# Edits to a minibinder against HisH

The target was the bacterial imidazole glycerol phosphate synthase subunit HisH.

Target sequence: MFESLKKSLSEKPYLGICLGLQVLFSLSEESPKDKGLNIFPEKVERLTKKRNLKIPHMGWNQVEFKKDHFINNDIPNSSNFYFVHSFASKKLNEKNVFSQTEHGEIFNSAVLHENIIGVQFHPEKSGDPGLKFLKNFIDWKI

Starting binder sequence: QREREIEIYRDRAREVLGRDDEEGVEAVVELFAEMLDNAPDPEGTEYVLRRNDDGRWEVYTERR

The two are predicted to dock like this:
Amino acid sequence: MFESLKKSLSEKPYLGICLGLQVLFSLSEESPKDKGLNIFPEKVERLTKKRNLKIPHMGWNQVEFKKDHFINNDIPNSSNFYFVHSFASKKLNEKNVFSQTEHGEIFNSAVLHENIIGVQFHPEKSGDPGLKFLKNFIDWKI
Amino acid sequence: QREREIEIYRDRAREVLGRDDEEGVEAVVELFAEMLDNAPDPEGTEYVLRRNDDGRWEVYTERR
């Protein structure tokens, strides 16, 4: 599986969703013995439990896009997407941060490098913004 | 049921993308259907999505 993904990453759009985002990193605390694709050298880490906040982060939350890109065309900033996760990207080179979301702490809800995008949310479960996101991904030309 | 979910999604896609963009609607419905067919459980867990050289979707759900 990883060899096939590695061979094809350079020339075609990729979208990783939830754990598919985590696989792009070198390491994830959710699967510490599994090595990722090492597209990003940083780690995916467990969300910090805050008083009165639930982990896993479950439900609708706003996504703050940090860049204009074809992939977020016609999606209003602060649109709601559906989340269900206990781990997230928190430390990442700023150039690769595509969006951030707050749930007791700020985490990187979308990451981007060249033809590769990873999202922590589930666009297929996120209504109108999710539909637009998937449509933009389908239409994305490199 | 799979077919029912796809029809609900198609109807919504028409509303969101515009009824005169049937190619766009069917493209997103095709992707949604592939995701449904490859989900390991109803809550959906994880996907890696890519269009291969043949124009078909490669959908990876879980790695070991």

All structures and outcomes here were computed predictions, not laboratory measurements.

## The first strand and the helices

The first step considered phenylalanine in place of the binder's Tyr47, which tended to leave predicted binding alone. Either residue lay against target Ile17 and hydrogen-bonded to it through the backbone, so the hydroxyl appeared dispensable. The edit was not kept.

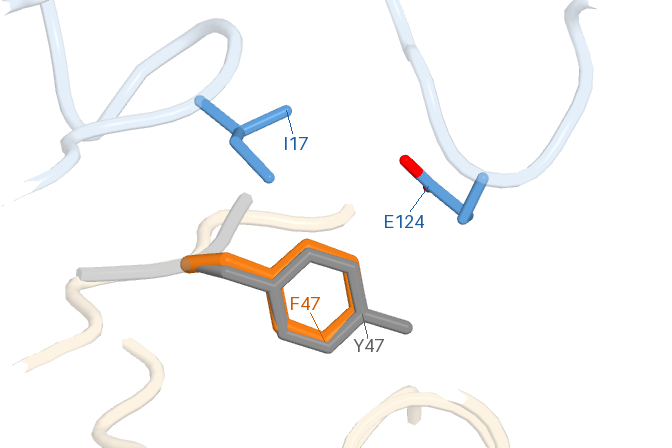
Phenylalanine in place of binder Tyr47 near target Ile17 and Glu124, with the old side chain gray, the new orange and target residues blue. These views use one predicted model apiece and draw its polar contacts as dashes; the text goes by what most predictions agree on, which may be fewer bonds.

Phenylalanine in place of both Met35 and Tyr47 was assessed next; the binder was predicted to underperform the running best. Met35, on the second helix, had touched target Glu124, and the new ring also reached Ile17 and Leu134. Phe47 kept its contacts. The added packing did not explain the decline.

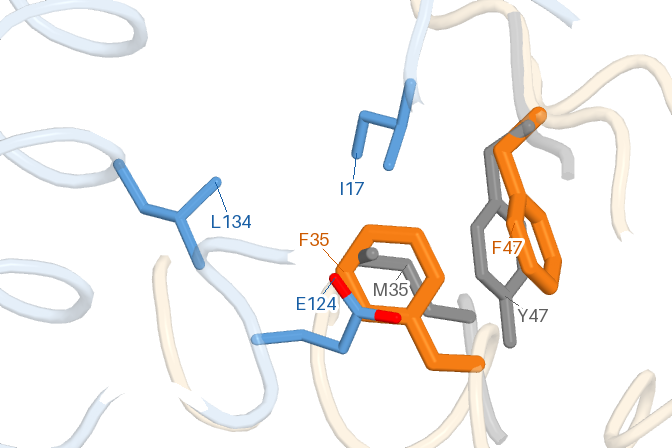
Phenylalanine in place of binder Met35 and Tyr47, with target Ile17, Glu124 and Leu134.

As a variant of the running best, leucine in place of Arg50 with tyrosine in place of Arg63 was an equally effective binder in the prediction. Leu50 exchanged hydrogen bonds to target Ser8 and Tyr14 for packing against them, perhaps an even trade. Position 63 made no lasting contact either way.

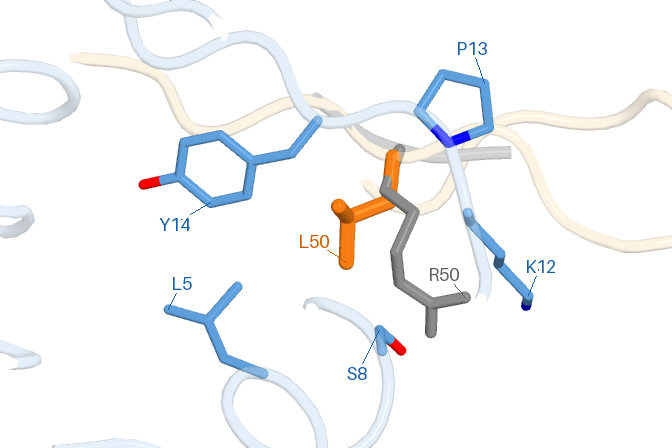
Leucine in place of binder Arg50, with target residues including Ser8 and Tyr14.

With arginine in place of Asp11, predicted affinity held steady. Neither side chain at this first-helix position engaged the target consistently, which probably made the charge reversal harmless. The starting design remained the running best.

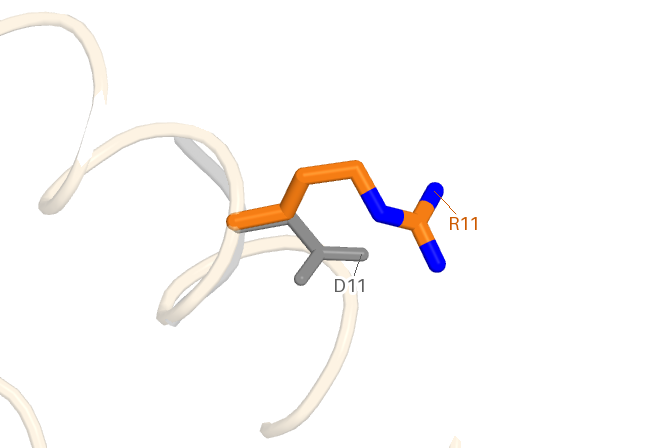
Arginine in place of binder Asp11, with no target residue near enough to draw.

## Both strands and the second helix

Isoleucine in place of Glu46, together with phenylalanine in place of Tyr60, greatly improved predicted binding. On the first strand, Ile46 kept the contact with target Leu19 and added Val23. On the second, the ring at position 60 moved from target Met1 to Leu5. Shedding a charge and a hydroxyl plausibly suited this hydrophobic patch, although the edits were not tested separately. Both were carried forward.

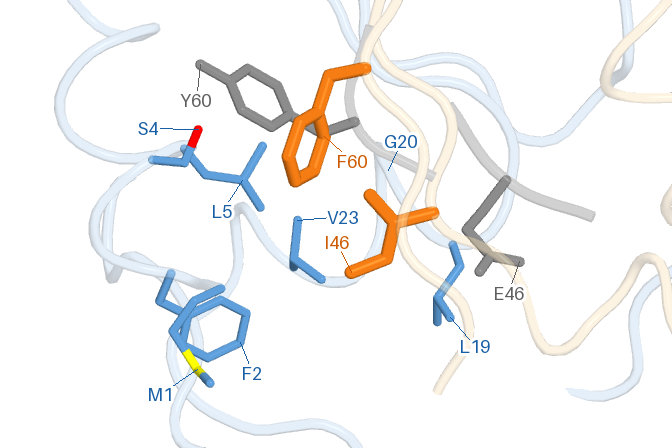
Isoleucine in place of binder Glu46 and phenylalanine in place of Tyr60, with target residues including Met1, Leu5, Leu19 and Val23.

With glycine in place of Arg51, the binder underperformed the running best in the model. The backbone hydrogen bond to target Pro13 survived, but packing against that proline disappeared. Glycine's flexibility may also have loosened the strand.

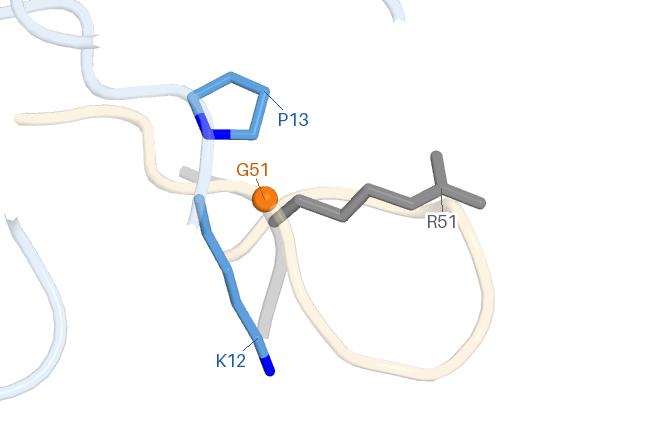
Glycine in place of binder Arg51, with target Lys12 and Pro13.

The variant with phenylalanine in place of Met35, this time alone, was a stronger predicted binder and became the running best. In this background, both methionine and phenylalanine contacted target His122, Glu124 and Lys125. A rigid, flat ring may have fitted those side chains more snugly. The earlier decline with Phe35 suggested that its value depended on the surrounding binder residues.

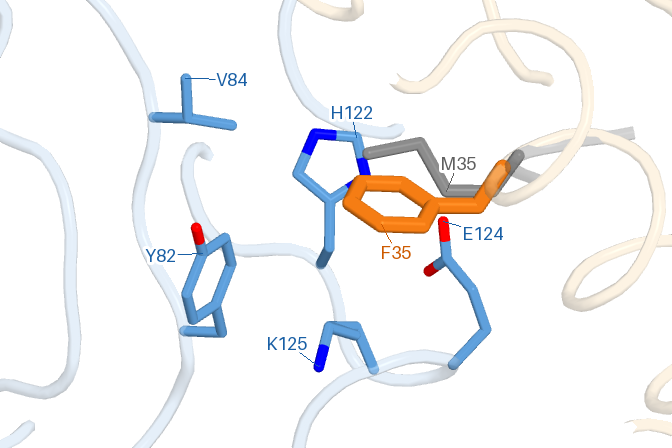
Phenylalanine in place of binder Met35, with target residues including His122, Glu124 and Lys125.

## Helix and strand contacts

When the binder carried leucine in place of Arg12 and asparagine in place of Phe60, its predicted affinity fell sharply. Arg12 had formed a salt bridge with target Asp128 and rested on Leu131; leucine lost the bridge and only grazed Leu131. The small, polar Asn60 no longer held target Leu5. Either loss could have been responsible.

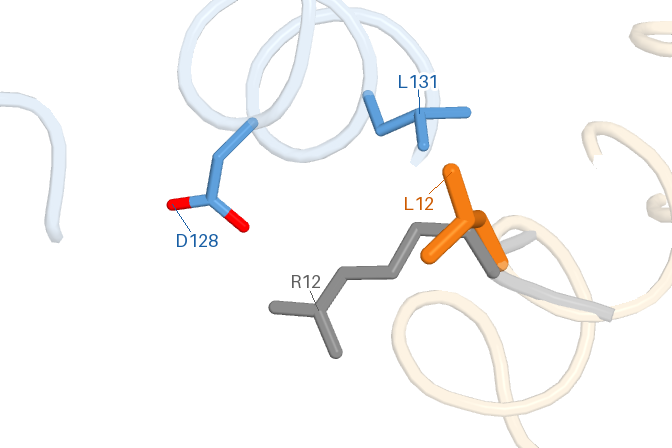
Leucine in place of binder Arg12, with target Asp128 and Leu131.

The next step considered tyrosine in place of Thr45, which left predicted binding about the same. Both residues merely brushed target Leu19, so the larger ring apparently found little to grip. The running best kept its threonine.

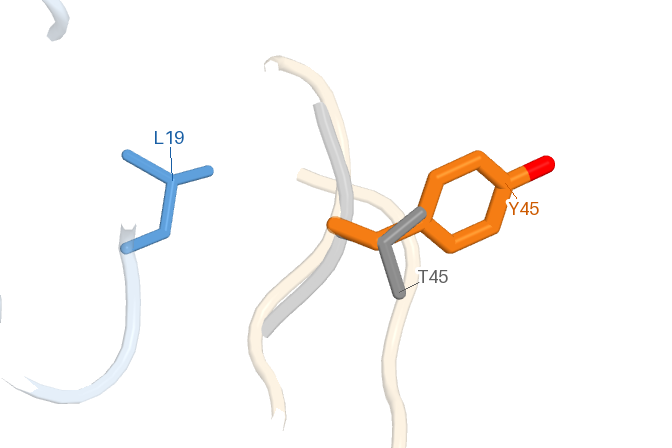
Tyrosine in place of binder Thr45, with target Leu19.

Lysine in place of Leu17 and arginine in place of Leu31 were assessed together; the binder was predicted to fall far short of the running best. Leu17 had lain against target Lys135, and Leu31 against Ile17 and Glu124. Neither replacement kept a stable contact, and the binder shifted on the target. Charged groups probably fitted poorly where the helices had offered nonpolar surface.

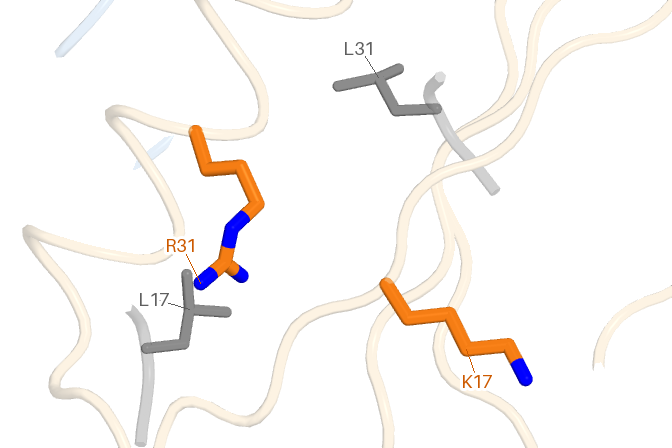
Lysine in place of binder Leu17 and arginine in place of Leu31, with the old binder overlaid on the new pose and no target residue close enough to draw.

The variant with isoleucine in place of Phe35 and leucine in place of Val48 was a much weaker predicted binder. Ile35 retained target Glu124 but exchanged His122 and Lys125 for Ile17 and Leu134. Leu48 moved from target Tyr14 to Leu5, and the binder's Tyr9 lost its hold on Glu124. Both edits preserved hydrophobicity, suggesting that shape mattered at one or both sites.

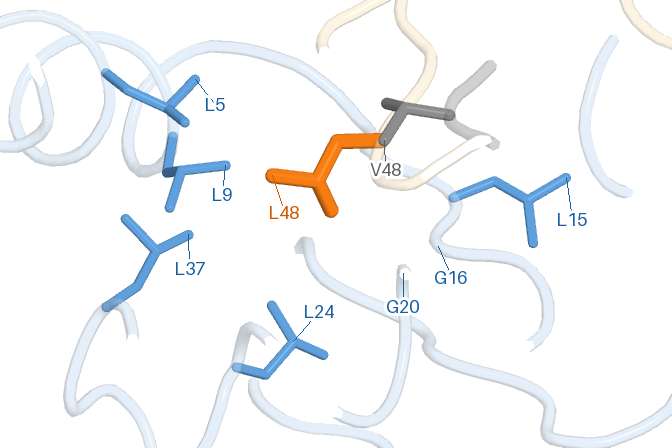
Leucine in place of binder Val48, with target residues including Leu5, Leu9 and Leu15.

With asparagine in place of Val16 and lysine in place of Leu31, predicted affinity dropped steeply. Val16 had contacted target Leu131 and Lys132, while Leu31 had covered Ile17 and Glu124. The variant could not be placed reliably, so its contacts were unknown. The result was consistent with a need for nonpolar helix faces.

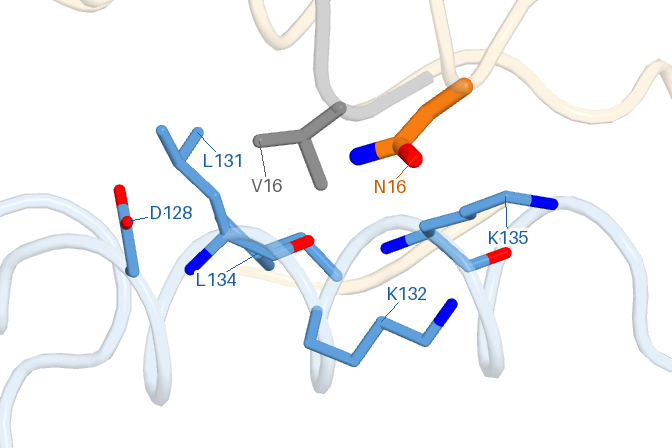
Asparagine in place of binder Val16, overlaid on the earlier design's pose, with target residues including Leu131 and Lys132.

Phenylalanine in place of Ile46, combined with lysine in place of Glu62, worsened predicted binding. Phe46 added target Phe2, Leu5 and Gly20 to the existing Leu19 and Val23 contacts, while Lys62 withdrew almost entirely from Met1. The ring may have crowded the patch, or the charge reversal may have been costly.

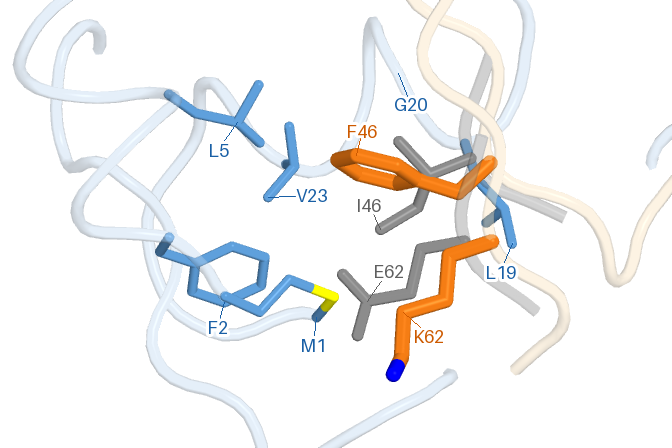
Phenylalanine in place of binder Ile46 and lysine in place of Glu62, with target residues including Met1, Phe2, Leu19 and Val23.

Assessed with valine in place of Leu17 and leucine in place of Phe35, the binder badly underperformed the running best in the prediction. Val17 still reached target Lys135, but Leu35 lost His122, and the binder's Tyr9 and Phe32 lost interactions with Glu124. The smaller side chains may have left the helices less well seated.

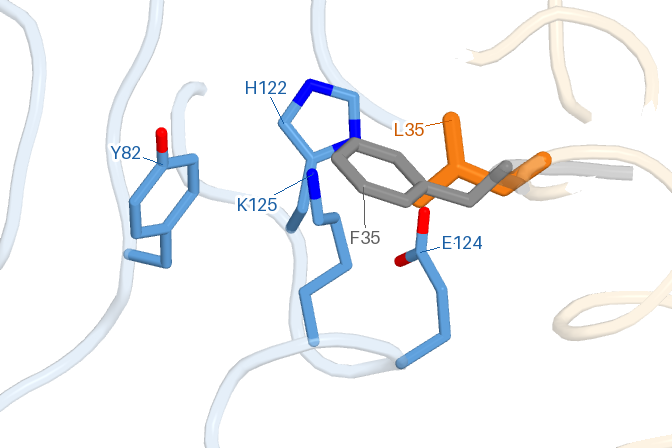
Leucine in place of binder Phe35, with target Tyr82, His122, Glu124 and Lys125.

## The first strand and its surroundings

As a variant of the running best, tyrosine in place of Thr45 with phenylalanine in place of Arg50 was a stronger predicted binder, and both edits were kept. Tyr45 again only skimmed target Leu19. Phe50 gave up hydrogen bonds to target Ser4 and Ser8 but stayed against Ser8, while the binder's Ile46 gained Leu5 and Phe60 gained Ser4. Since Tyr45 alone had changed little, Phe50 was the likelier cause, perhaps by settling the strands against this target helix.

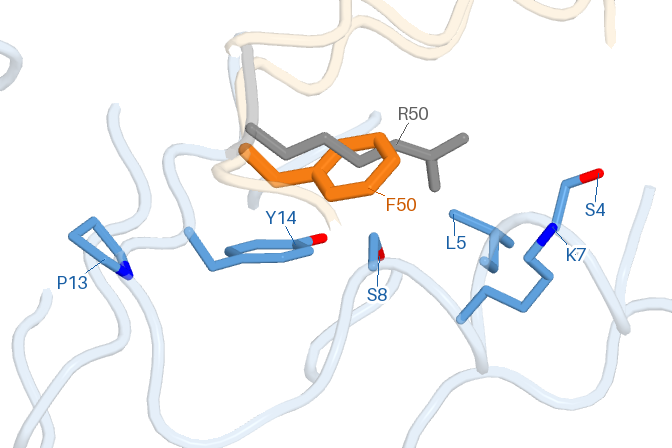
Phenylalanine in place of binder Arg50, with target residues including Ser4, Leu5 and Ser8.

When the binder carried tyrosine in place of Phe35 and phenylalanine in place of Leu49, its predicted affinity fell. Tyr35 lost target Tyr82. Phe49 kept its backbone bond to target Leu15 and spread from Phe137 onto Leu15, Leu134 and Ile138, yet the newly gained contacts of binder Ile46 and Phe60 vanished. Extra bulk at either site may have disturbed the fit.

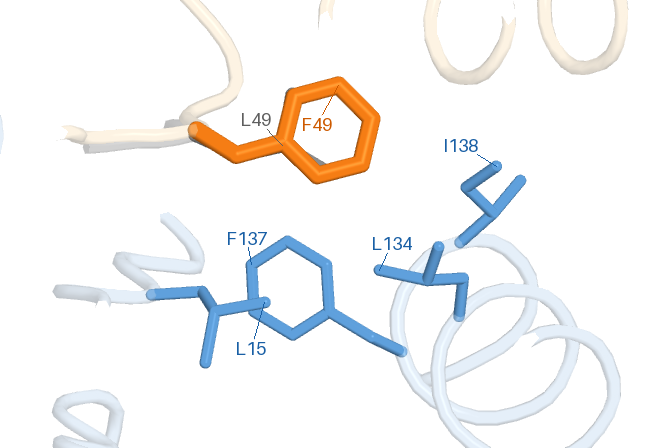
Phenylalanine in place of binder Leu49, with target Leu15, Leu134, Phe137 and Ile138.

## The loop between the helices

Phenylalanine in place of Asp21 tended to worsen predicted binding. The edit removed a negative charge close to target Asp139, but the ring made only glancing contact with Ile138 and Asp139. An exposed hydrophobic group may have suited this loop less well than aspartate, despite the apparent repulsion.

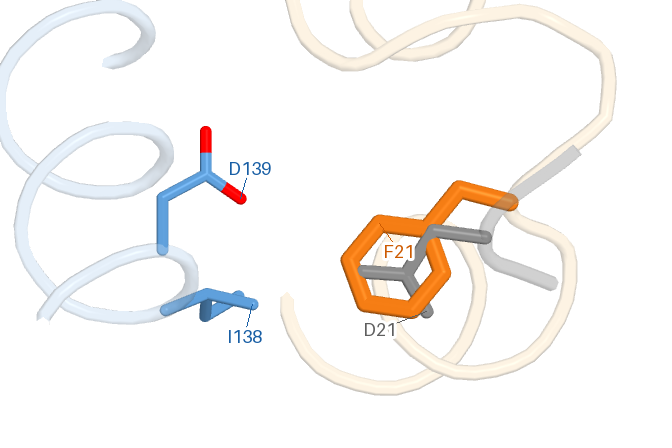
Phenylalanine in place of binder Asp21, with target Ile138 and Asp139.

## What the predictions favored

The best design carried Phe35, Tyr45, Ile46, Phe50 and Phe60. It had a confidently modelled interface and was predicted to bind far better than the starting design.

Final binder sequence: QREREIEIYRDRAREVLGRDDEEGVEAVVELFAEFLDNAPDPEGYIYVLFRNDDGRWEVFTERR

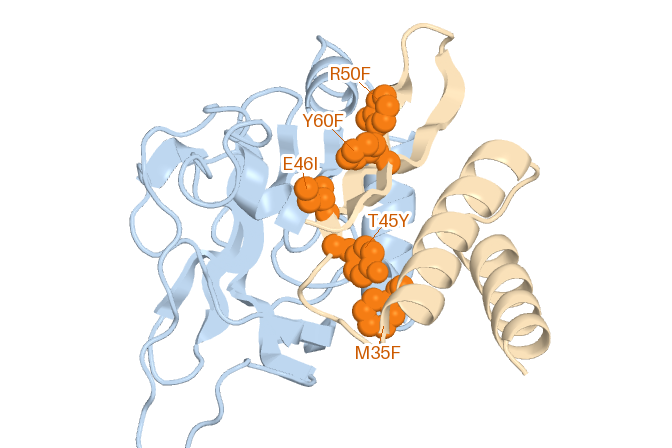
The final complex, with the target pale blue, the binder pale orange and the side chains changed from the start as orange spheres.

The predictions favored a binder strand paired with the target backbone, through positions 47, 49 and 51 to target Ile17, Leu15 and Pro13. Beside it, they favored nonpolar side chains: binder Ile46 and Phe60 on the patch around target Leu5, Leu19 and Val23, and probably Phe50 against Ser8. On the binder's helices, they favored phenylalanine at 35 against target His122, Glu124 and Lys125, aliphatic residues at 16, 17 and 31, and Arg12 facing target Asp128. Binder positions 11, 45 and 63 appeared tolerant.

The predictions disfavored glycine at binder position 51 and phenylalanine at 21. Paired edits, which gave less certain evidence, argued against polar or charged residues at 16, 17, 31 and 60, larger side chains at 46, 48 and 49, and replacing Phe35. Additional contacts alone did not ensure better predicted binding.